# Substitutions in a nanobody against CopC

The target was CopC, a copper homeostasis periplasmic binding protein from Rhodoblastus.

Target sequence: MQEKLRRRTLVSVLSFCAMVESASAHAHLQSANPAPDSIVATAPQEVWIAFSEAVEPSMSAIEIVGVQGPVAATGKAYVDQAAPAALIVKLAQPLPAGAYETRWRCVGKDSHAMRGSYHFEVRP

Starting nanobody, numbered sequentially along the chain: QVQLVESGGGLVQAGGSLRLSCAASGRTSSIVAMGWFRQAQGKEREFVATIFLGSGRTYYTNSVKGRFTISRDDATNTVYLQMNSLKPEDTAIYYCAALVDDDDDSYFGGDFRHYWGQGTQVTVSS

Backbone model:
Amino acid sequence: MQEKLRRRTLVSVLSFCAMVESASAHAHLQSANPAPDSIVATAPQEVWIAFSEAVEPSMSAIEIVGVQGPVAATGKAYVDQAAPAALIVKLAQPLPAGAYETRWRCVGKDSHAMRGSYHFEVRP
Amino acid sequence: QVQLVESGGGLVQAGGSLRLSCAASGRTSSIVAMGWFRQAQGKEREFVATIFLGSGRTYYTNSVKGRFTISRDDATNTVYLQMNSLKPEDTAIYYCAALVDDDDDSYFGGDFRHYWGQGTQVTVSS
């Protein structure tokens, strides 16, 4: 709730940077494709999540669950070295129409694990 | 089930160097990451550096990049923090931490758990 200070364009709301305290916040989901609560027309062949910081891929994971259970992936989730905050999993086949839940876990720079889930729908 | 013992702290003048050590014992085969956190008087504990043992990847908080190096002795369960170009702002109690994989879960591995050492004081004088 204190982030309000930042809104006043008071960069000096130092508390802010001196602050660095906020820099100790754990990794969290910033964006994803398919996006949380979205409806996509094109069957995705991969799912990615961009986190607020670099994540350790060997300890991070994405699982997609549809009405018939977990969706098969071609391998473990990974990051592109050029974008280490973006965790990617490739699907064994394009997702058919339907509702899905994305479940994720990430481990960030401070070795704390964070988890979450969101839904999306494929409706061609 | 994991015990961590830090050593190597002390008093040093600004610009100097120190090397911290953290020896892990107990069920060490379940450790998947080790790292260092620090807590200055009156402040919250903050992340300093992490090494992930499987991948070898290392991460640092911005204020120590280029000055601190975390490393591991492959023959032991010991990690080091080499601290160079020390500043008075680095004064803190430094804690070793180990992340343990409970391994009772499948793909999502449910339970990661941190174990902490007792801390070692680093004081940097001007």

All structures and outcomes here were computed predictions; nothing was measured.

## Thr50 to Val and Gly110 to Tyr

With Thr50 to Val and Gly110 to Tyr, the binder was predicted to perform far worse than its parent, the starting design. Thr50 in CDR2 had hydrogen-bonded to the backbone of target Lys109, and the Gly110 backbone in CDR3 to target Arg115. The variant had no reliable placement. Valine lacks threonine's hydroxyl, but either substitution could have been responsible.

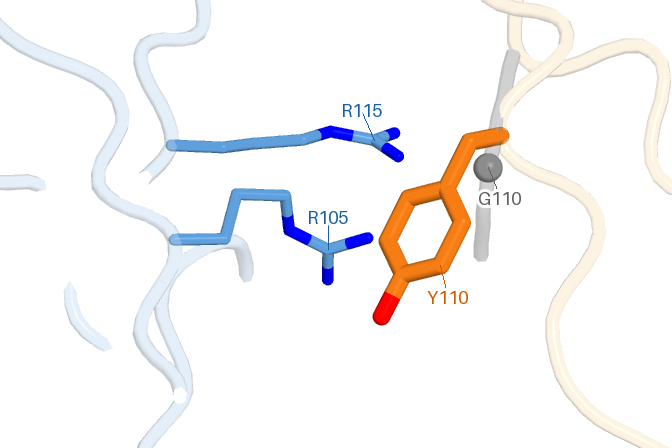
Gly110 to Tyr overlaid on the parent's pose, with the old residue gray, the new orange, and target Arg105 and Arg115 blue. In every panel, a dashed line is a polar contact in that particular model; some don't hold up in repeat predictions, and the text doesn't count them.

## Thr50 to Met

The Thr50 to Met variant was predicted to bind less tightly than the parent. Its position on CopC was uncertain. Methionine is longer and has no hydroxyl, which probably cost the bond to target Lys109.

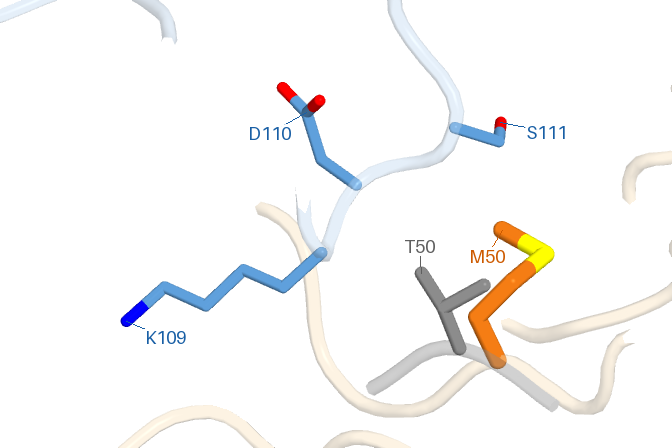
Thr50 to Met beside target Lys109, Asp110 and Ser111.

## Gly109 to Thr and Phe112 to Leu

Predicted binding improved with Gly109 to Thr and Phe112 to Leu, and this variant became the parent. Binder residue 109 lost its backbone bond to target Arg115, while Leu112 kept target Met59 and Arg105 but gave up Ala113.

Nearby, binder Phe108 lost its backbone bond to target Arg105, but binder Tyr107 now packed against that arginine and made backbone bonds to it and to target Arg115. The loop may have settled more favorably, though neither substitution could be credited alone.

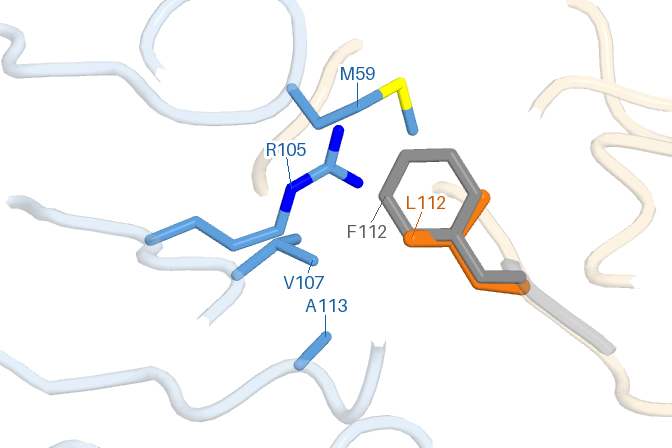
Phe112 to Leu near target Met59, Arg105, Val107 and Ala113, with the earlier binder overlaid on the variant's pose.

## His114 to Met

For the His114 to Met variant, modelled affinity fell far below the parent's. The histidine had hydrogen-bonded to both the backbone and side chain of target Ser111. Methionine lacks its ring nitrogens, which may explain why no convincing complex emerged.

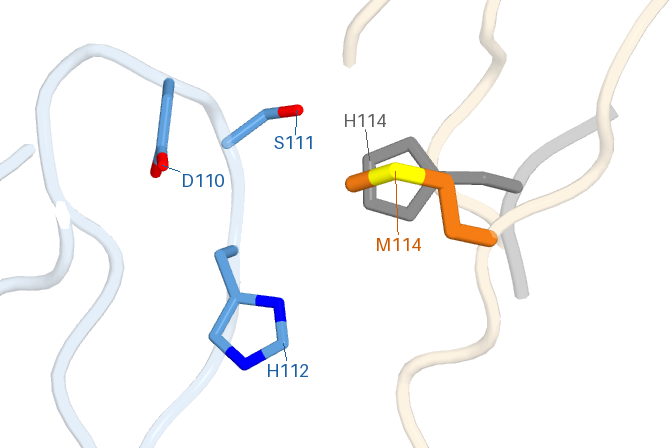
His114 to Met beside target Asp110, Ser111 and His112.

## Phe108 to Ser and Asp111 to His

Under Phe108 to Ser and Asp111 to His, predicted affinity went down sharply. Phe108 had covered target Ala61, Ile62, Glu63, Arg103 and Trp104, whereas binder Asp111 had no consistent partner. The variant could not be placed reliably. Losing the ring was the likelier cause, though it was not isolated.

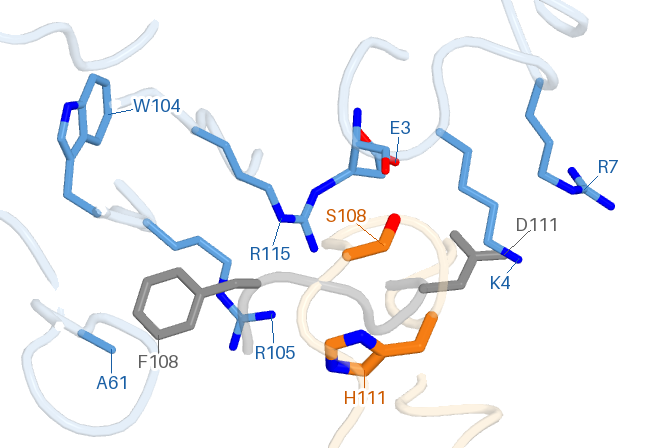
Phe108 to Ser and Asp111 to His overlaid on the parent's pose, with target residues including Ala61, Trp104 and Arg105.

## Tyr59 to Leu and Phe108 to Trp

The form carrying Tyr59 to Leu and Phe108 to Trp performed far worse than the parent in prediction. Tyr59 had hydrogen-bonded to target Glu56 and rested against Lys109. Leucine cannot make that bond, and tryptophan may have been too bulky for the phenylalanine's site, but no dependable pose showed which mattered.

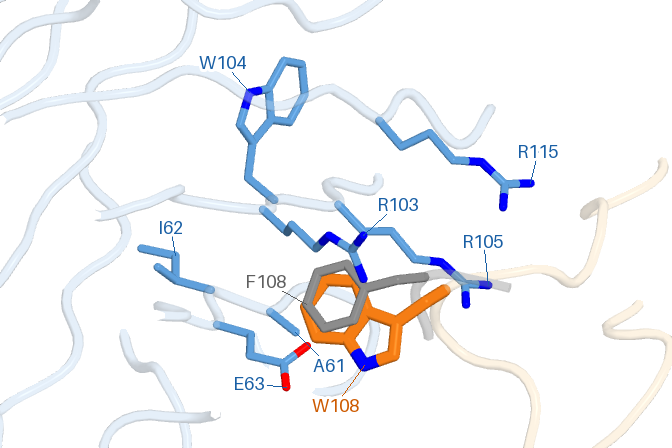
Phe108 to Trp with target Ala61, Ile62, Glu63, Arg103 and Trp104.

## Thr50 to Gly and Tyr59 to Arg

The variant with Thr50 to Gly and Tyr59 to Arg was expected to bind less tightly than the parent. The binder adopted a different pose: Gly50 grazed target Val67, while Arg59 lay against target Val67 and Gly98 and bonded to the Ala97 backbone. Removing the links to target Glu56 and Lys109 may have unmoored CDR2.

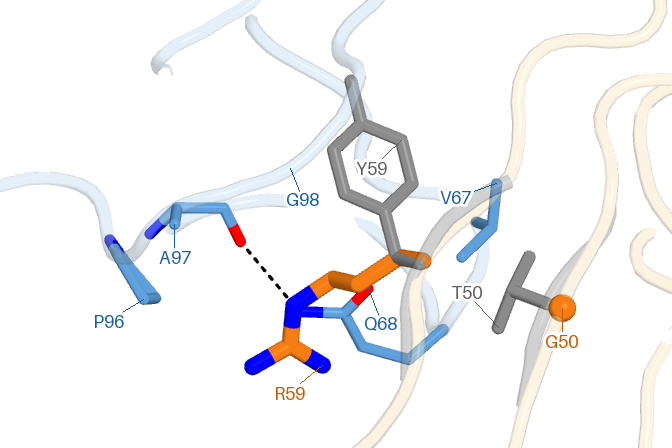
Tyr59 to Arg and Thr50 to Gly near target Val67, Ala97 and Gly98, with the earlier binder overlaid on the variant's pose.

## Phe52 to Leu

Computed binding worsened greatly with Phe52 to Leu. This CDR2 ring had sat against target Glu56, Met59, Val107 and Ser111, and the variant found no clear placement. Leucine is also hydrophobic, so size or flatness probably mattered.

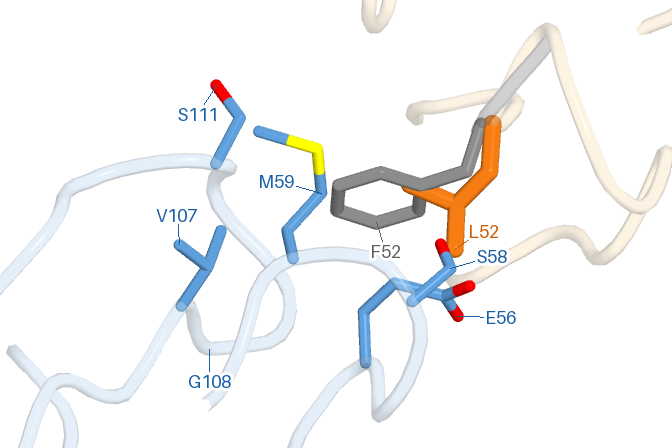
Phe52 to Leu overlaid on the parent's pose, near target Glu56, Met59, Val107 and Ser111.

## Tyr59 to Leu and Leu112 to Asp

For Tyr59 to Leu with Leu112 to Asp, predicted affinity fell steeply relative to the parent. No trustworthy pose remained. Besides removing the hydroxyl that bonded to target Glu56, the pair put a charge where leucine had touched target Met59 and Arg105. Burying a carboxylate may have been costly even near arginine.

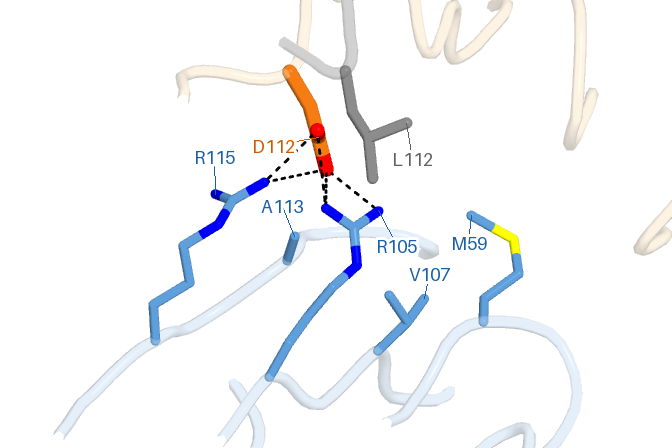
Leu112 to Asp with target Met59, Arg105 and Val107.

## Arg57 to Lys and Asp111 to Asn

Under Arg57 to Lys and Asp111 to Asn, modelled affinity went far down. Arg57 had formed a salt bridge with target Glu56 and leaned on Pro57. Lys57 only brushed them, and Asn111 scarcely reached target Arg115. Keeping the positive charge did not keep the bridge, although either substitution could have caused the decline.

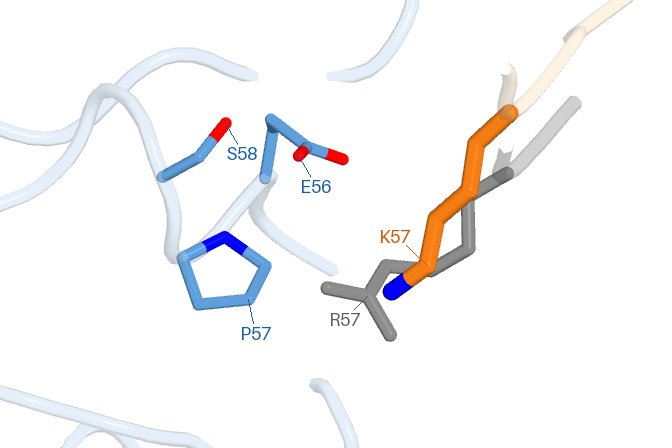
Arg57 to Lys beside target Glu56, Pro57 and Ser58.

## Arg57 to Glu and Leu99 to Arg

With Arg57 to Glu and Leu99 to Arg, the binder was predicted to perform worse than the parent. Glu57 still touched target Glu56, but like charges replaced the salt bridge. Where leucine had made only glancing contact, Arg99 hydrogen-bonded to target Ser111 and His112. Meanwhile binder His114 lost its bonds to that serine, and binder Tyr107 its bond to target Arg115, so new bonds may simply have displaced old ones.

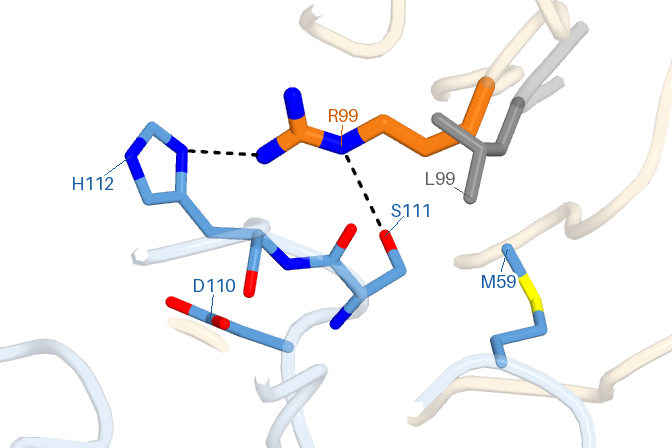
Leu99 to Arg near target Met59, Asp110, Ser111 and His112.

## Phe108 to Tyr and Arg113 to Tyr

The variant with Phe108 to Tyr and Arg113 to Tyr was predicted to bind far less tightly than the parent. Its placement was unresolved. Binder Arg113 had made no lasting target contact, so an added hydroxyl on the closely packed ring at 108 was a plausible but unproven cause.

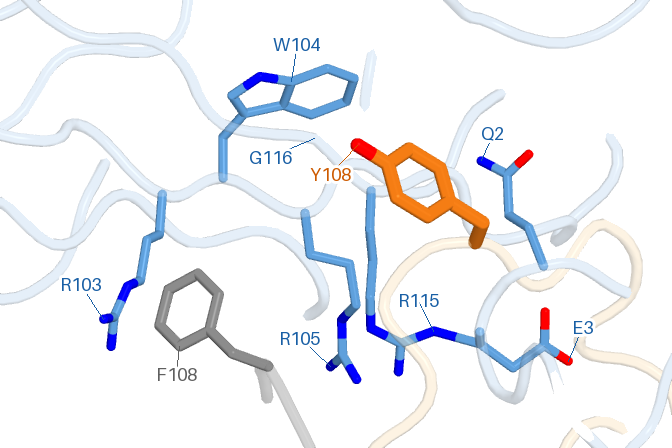
Phe108 to Tyr overlaid on the parent's pose, with target Arg103, Trp104 and Arg105.

## Phe52 to Arg and Asp111 to His

Modelled binding worsened greatly with Phe52 to Arg and Asp111 to His. No credible complex formed. Arginine brought charge to a position that had faced target Met59 and Val107, probably a poor match, though the histidine could also have contributed.

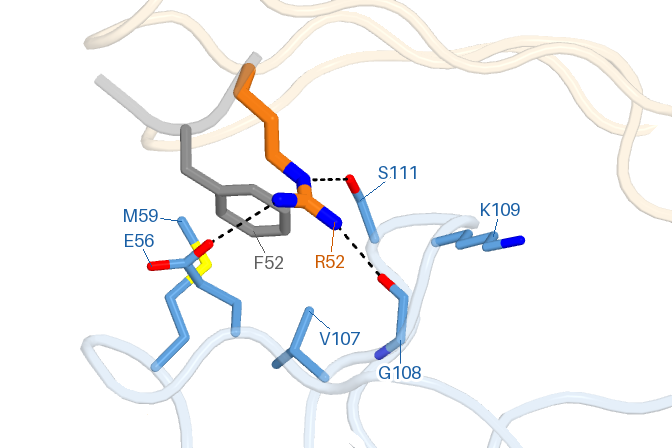
Phe52 to Arg with target Glu56, Met59, Val107 and Lys109.

## Phe52 to His

For the Phe52 to His variant, computed affinity fell far below the parent's. The pose was again uncertain. Histidine is flat but smaller and more polar, suggesting that target Met59 and Val107 needed a broad nonpolar face.

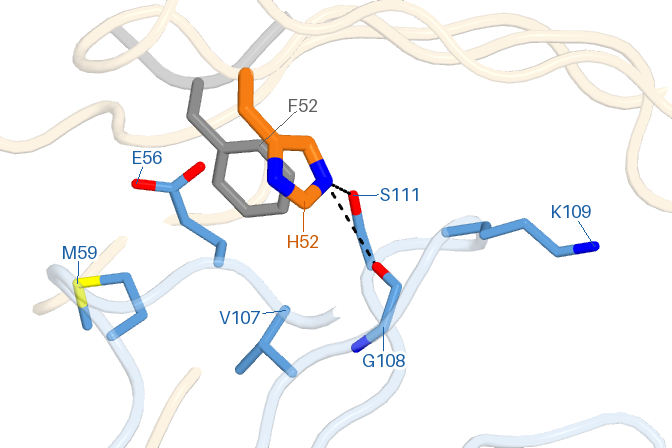
Phe52 to His with target Glu56, Met59, Val107 and Ser111.

## Phe52 to Arg

Under Phe52 to Arg alone, predicted affinity went down sharply. With the ring's packing gone, the binder had no reliable position. This substitution was therefore damaging even without Asp111 to His.

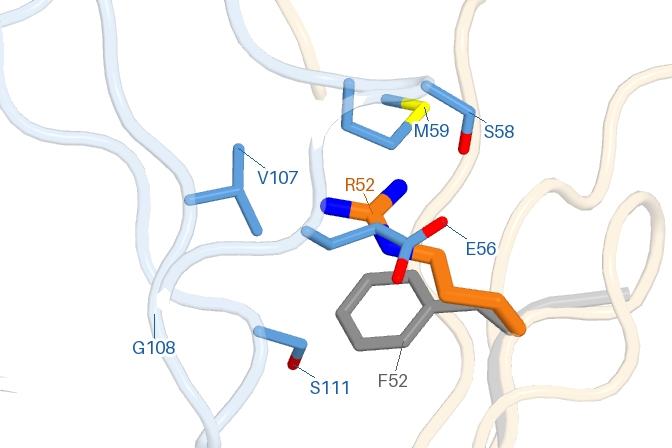
Phe52 to Arg overlaid on the parent's pose, near target Glu56, Met59 and Val107.

## Gly110 to Trp

The Gly110 to Trp form was predicted to perform on a par with the parent and was not carried forward. Trp110 lay against target Arg105, Val107 and Ala113, and binder Tyr59 and Leu99 gained packing. However, binder residues 107 and 110 lost their backbone bonds to target Arg115. Gains and losses apparently balanced.

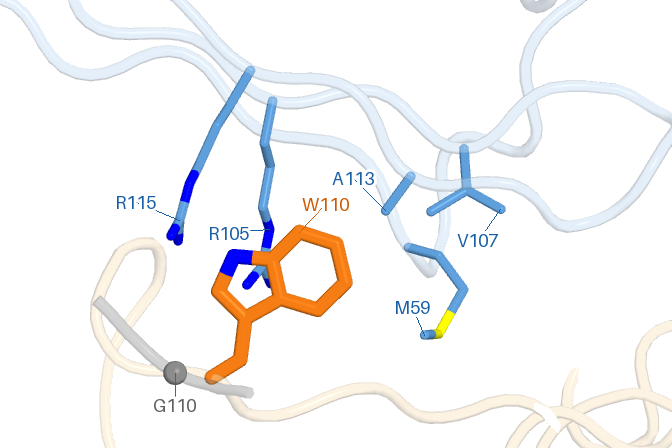
Gly110 to Trp with target Arg105, Val107, Ala113 and Arg115.

## Thr50 to Glu and Tyr107 to Phe

The variant with Thr50 to Glu and Tyr107 to Phe was expected to bind far less tightly than the parent. It yielded no dependable pose. Tyr107 had bonded to target Arg105 and Arg115 through its backbone, which phenylalanine shares. Suspicion thus fell, without proof, on replacing the threonine that held target Lys109.

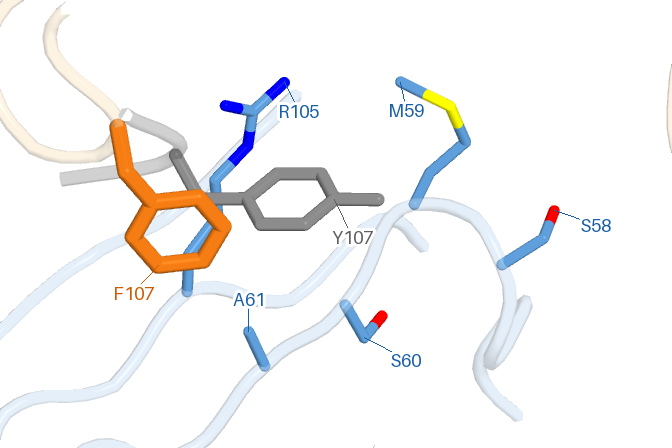
Tyr107 to Phe near target Ser58, Met59, Ala61 and Arg105.

## Arg57 to Asn

Predicted binding improved with Arg57 to Asn, and the substitution was kept. Asn57 gave up the salt bridge and the contact with target Pro57, but hydrogen-bonded to target Glu56 and stayed against it. Binder Tyr59 also gained packing on that glutamate. The shorter, neutral amide may have let both residues fit around it.

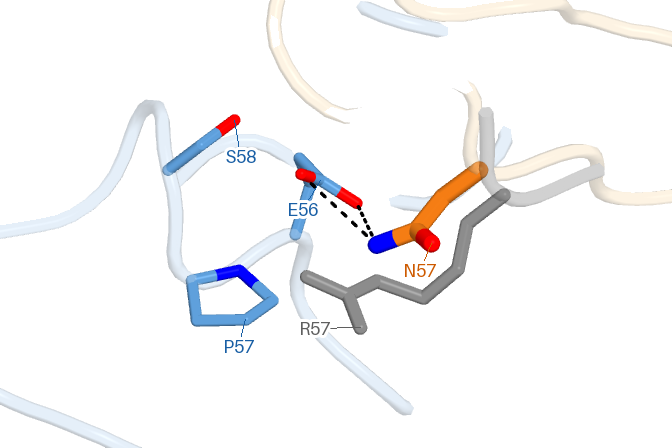
Arg57 to Asn beside target Glu56, Pro57 and Ser58.

## The resulting design

The best design carried Arg57 to Asn, Gly109 to Thr and Phe112 to Leu. It was predicted to bind far better than the start, with moderate confidence in its interface.

Final sequence: QVQLVESGGGLVQAGGSLRLSCAASGRTSSIVAMGWFRQAQGKEREFVATIFLGSGNTYYTNSVKGRFTISRDDATNTVYLQMNSLKPEDTAIYYCAALVDDDDDSYFTGDLRHYWGQGTQVTVSS

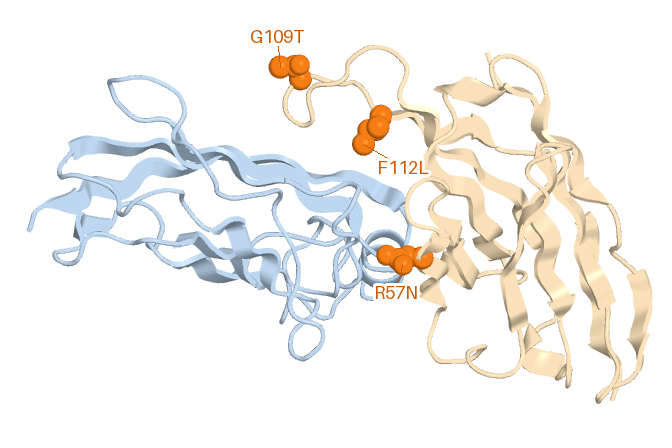
The whole complex, with CopC pale blue, the binder pale orange and side chains that differ from the start as orange spheres.

## What CopC wanted from a binder

The predictions favored phenylalanine at binder position 52, against target Met59 and Val107, and at 108, across the target strands bearing Ala61 and Trp104. The evidence was firmest at 52, where leucine, histidine and arginine each did great harm alone; 108 was only changed in pairs.

They also favored hydrogen-bonding side chains: binder Thr50 for the backbone of target Lys109, binder Asn57 and Tyr59 for target Glu56, and binder His114 for target Ser111. In CDR3, Thr109 with nonpolar Leu112 suited a loop whose backbone held target Arg105 and Arg115, while extra bulk at binder position 110 brought no net gain.

The changes to avoid, by these predictions, were replacing either phenylalanine, removing those polar anchors and, on weaker evidence from paired substitutions, placing acidic residues at binder positions 50, 57 or 112.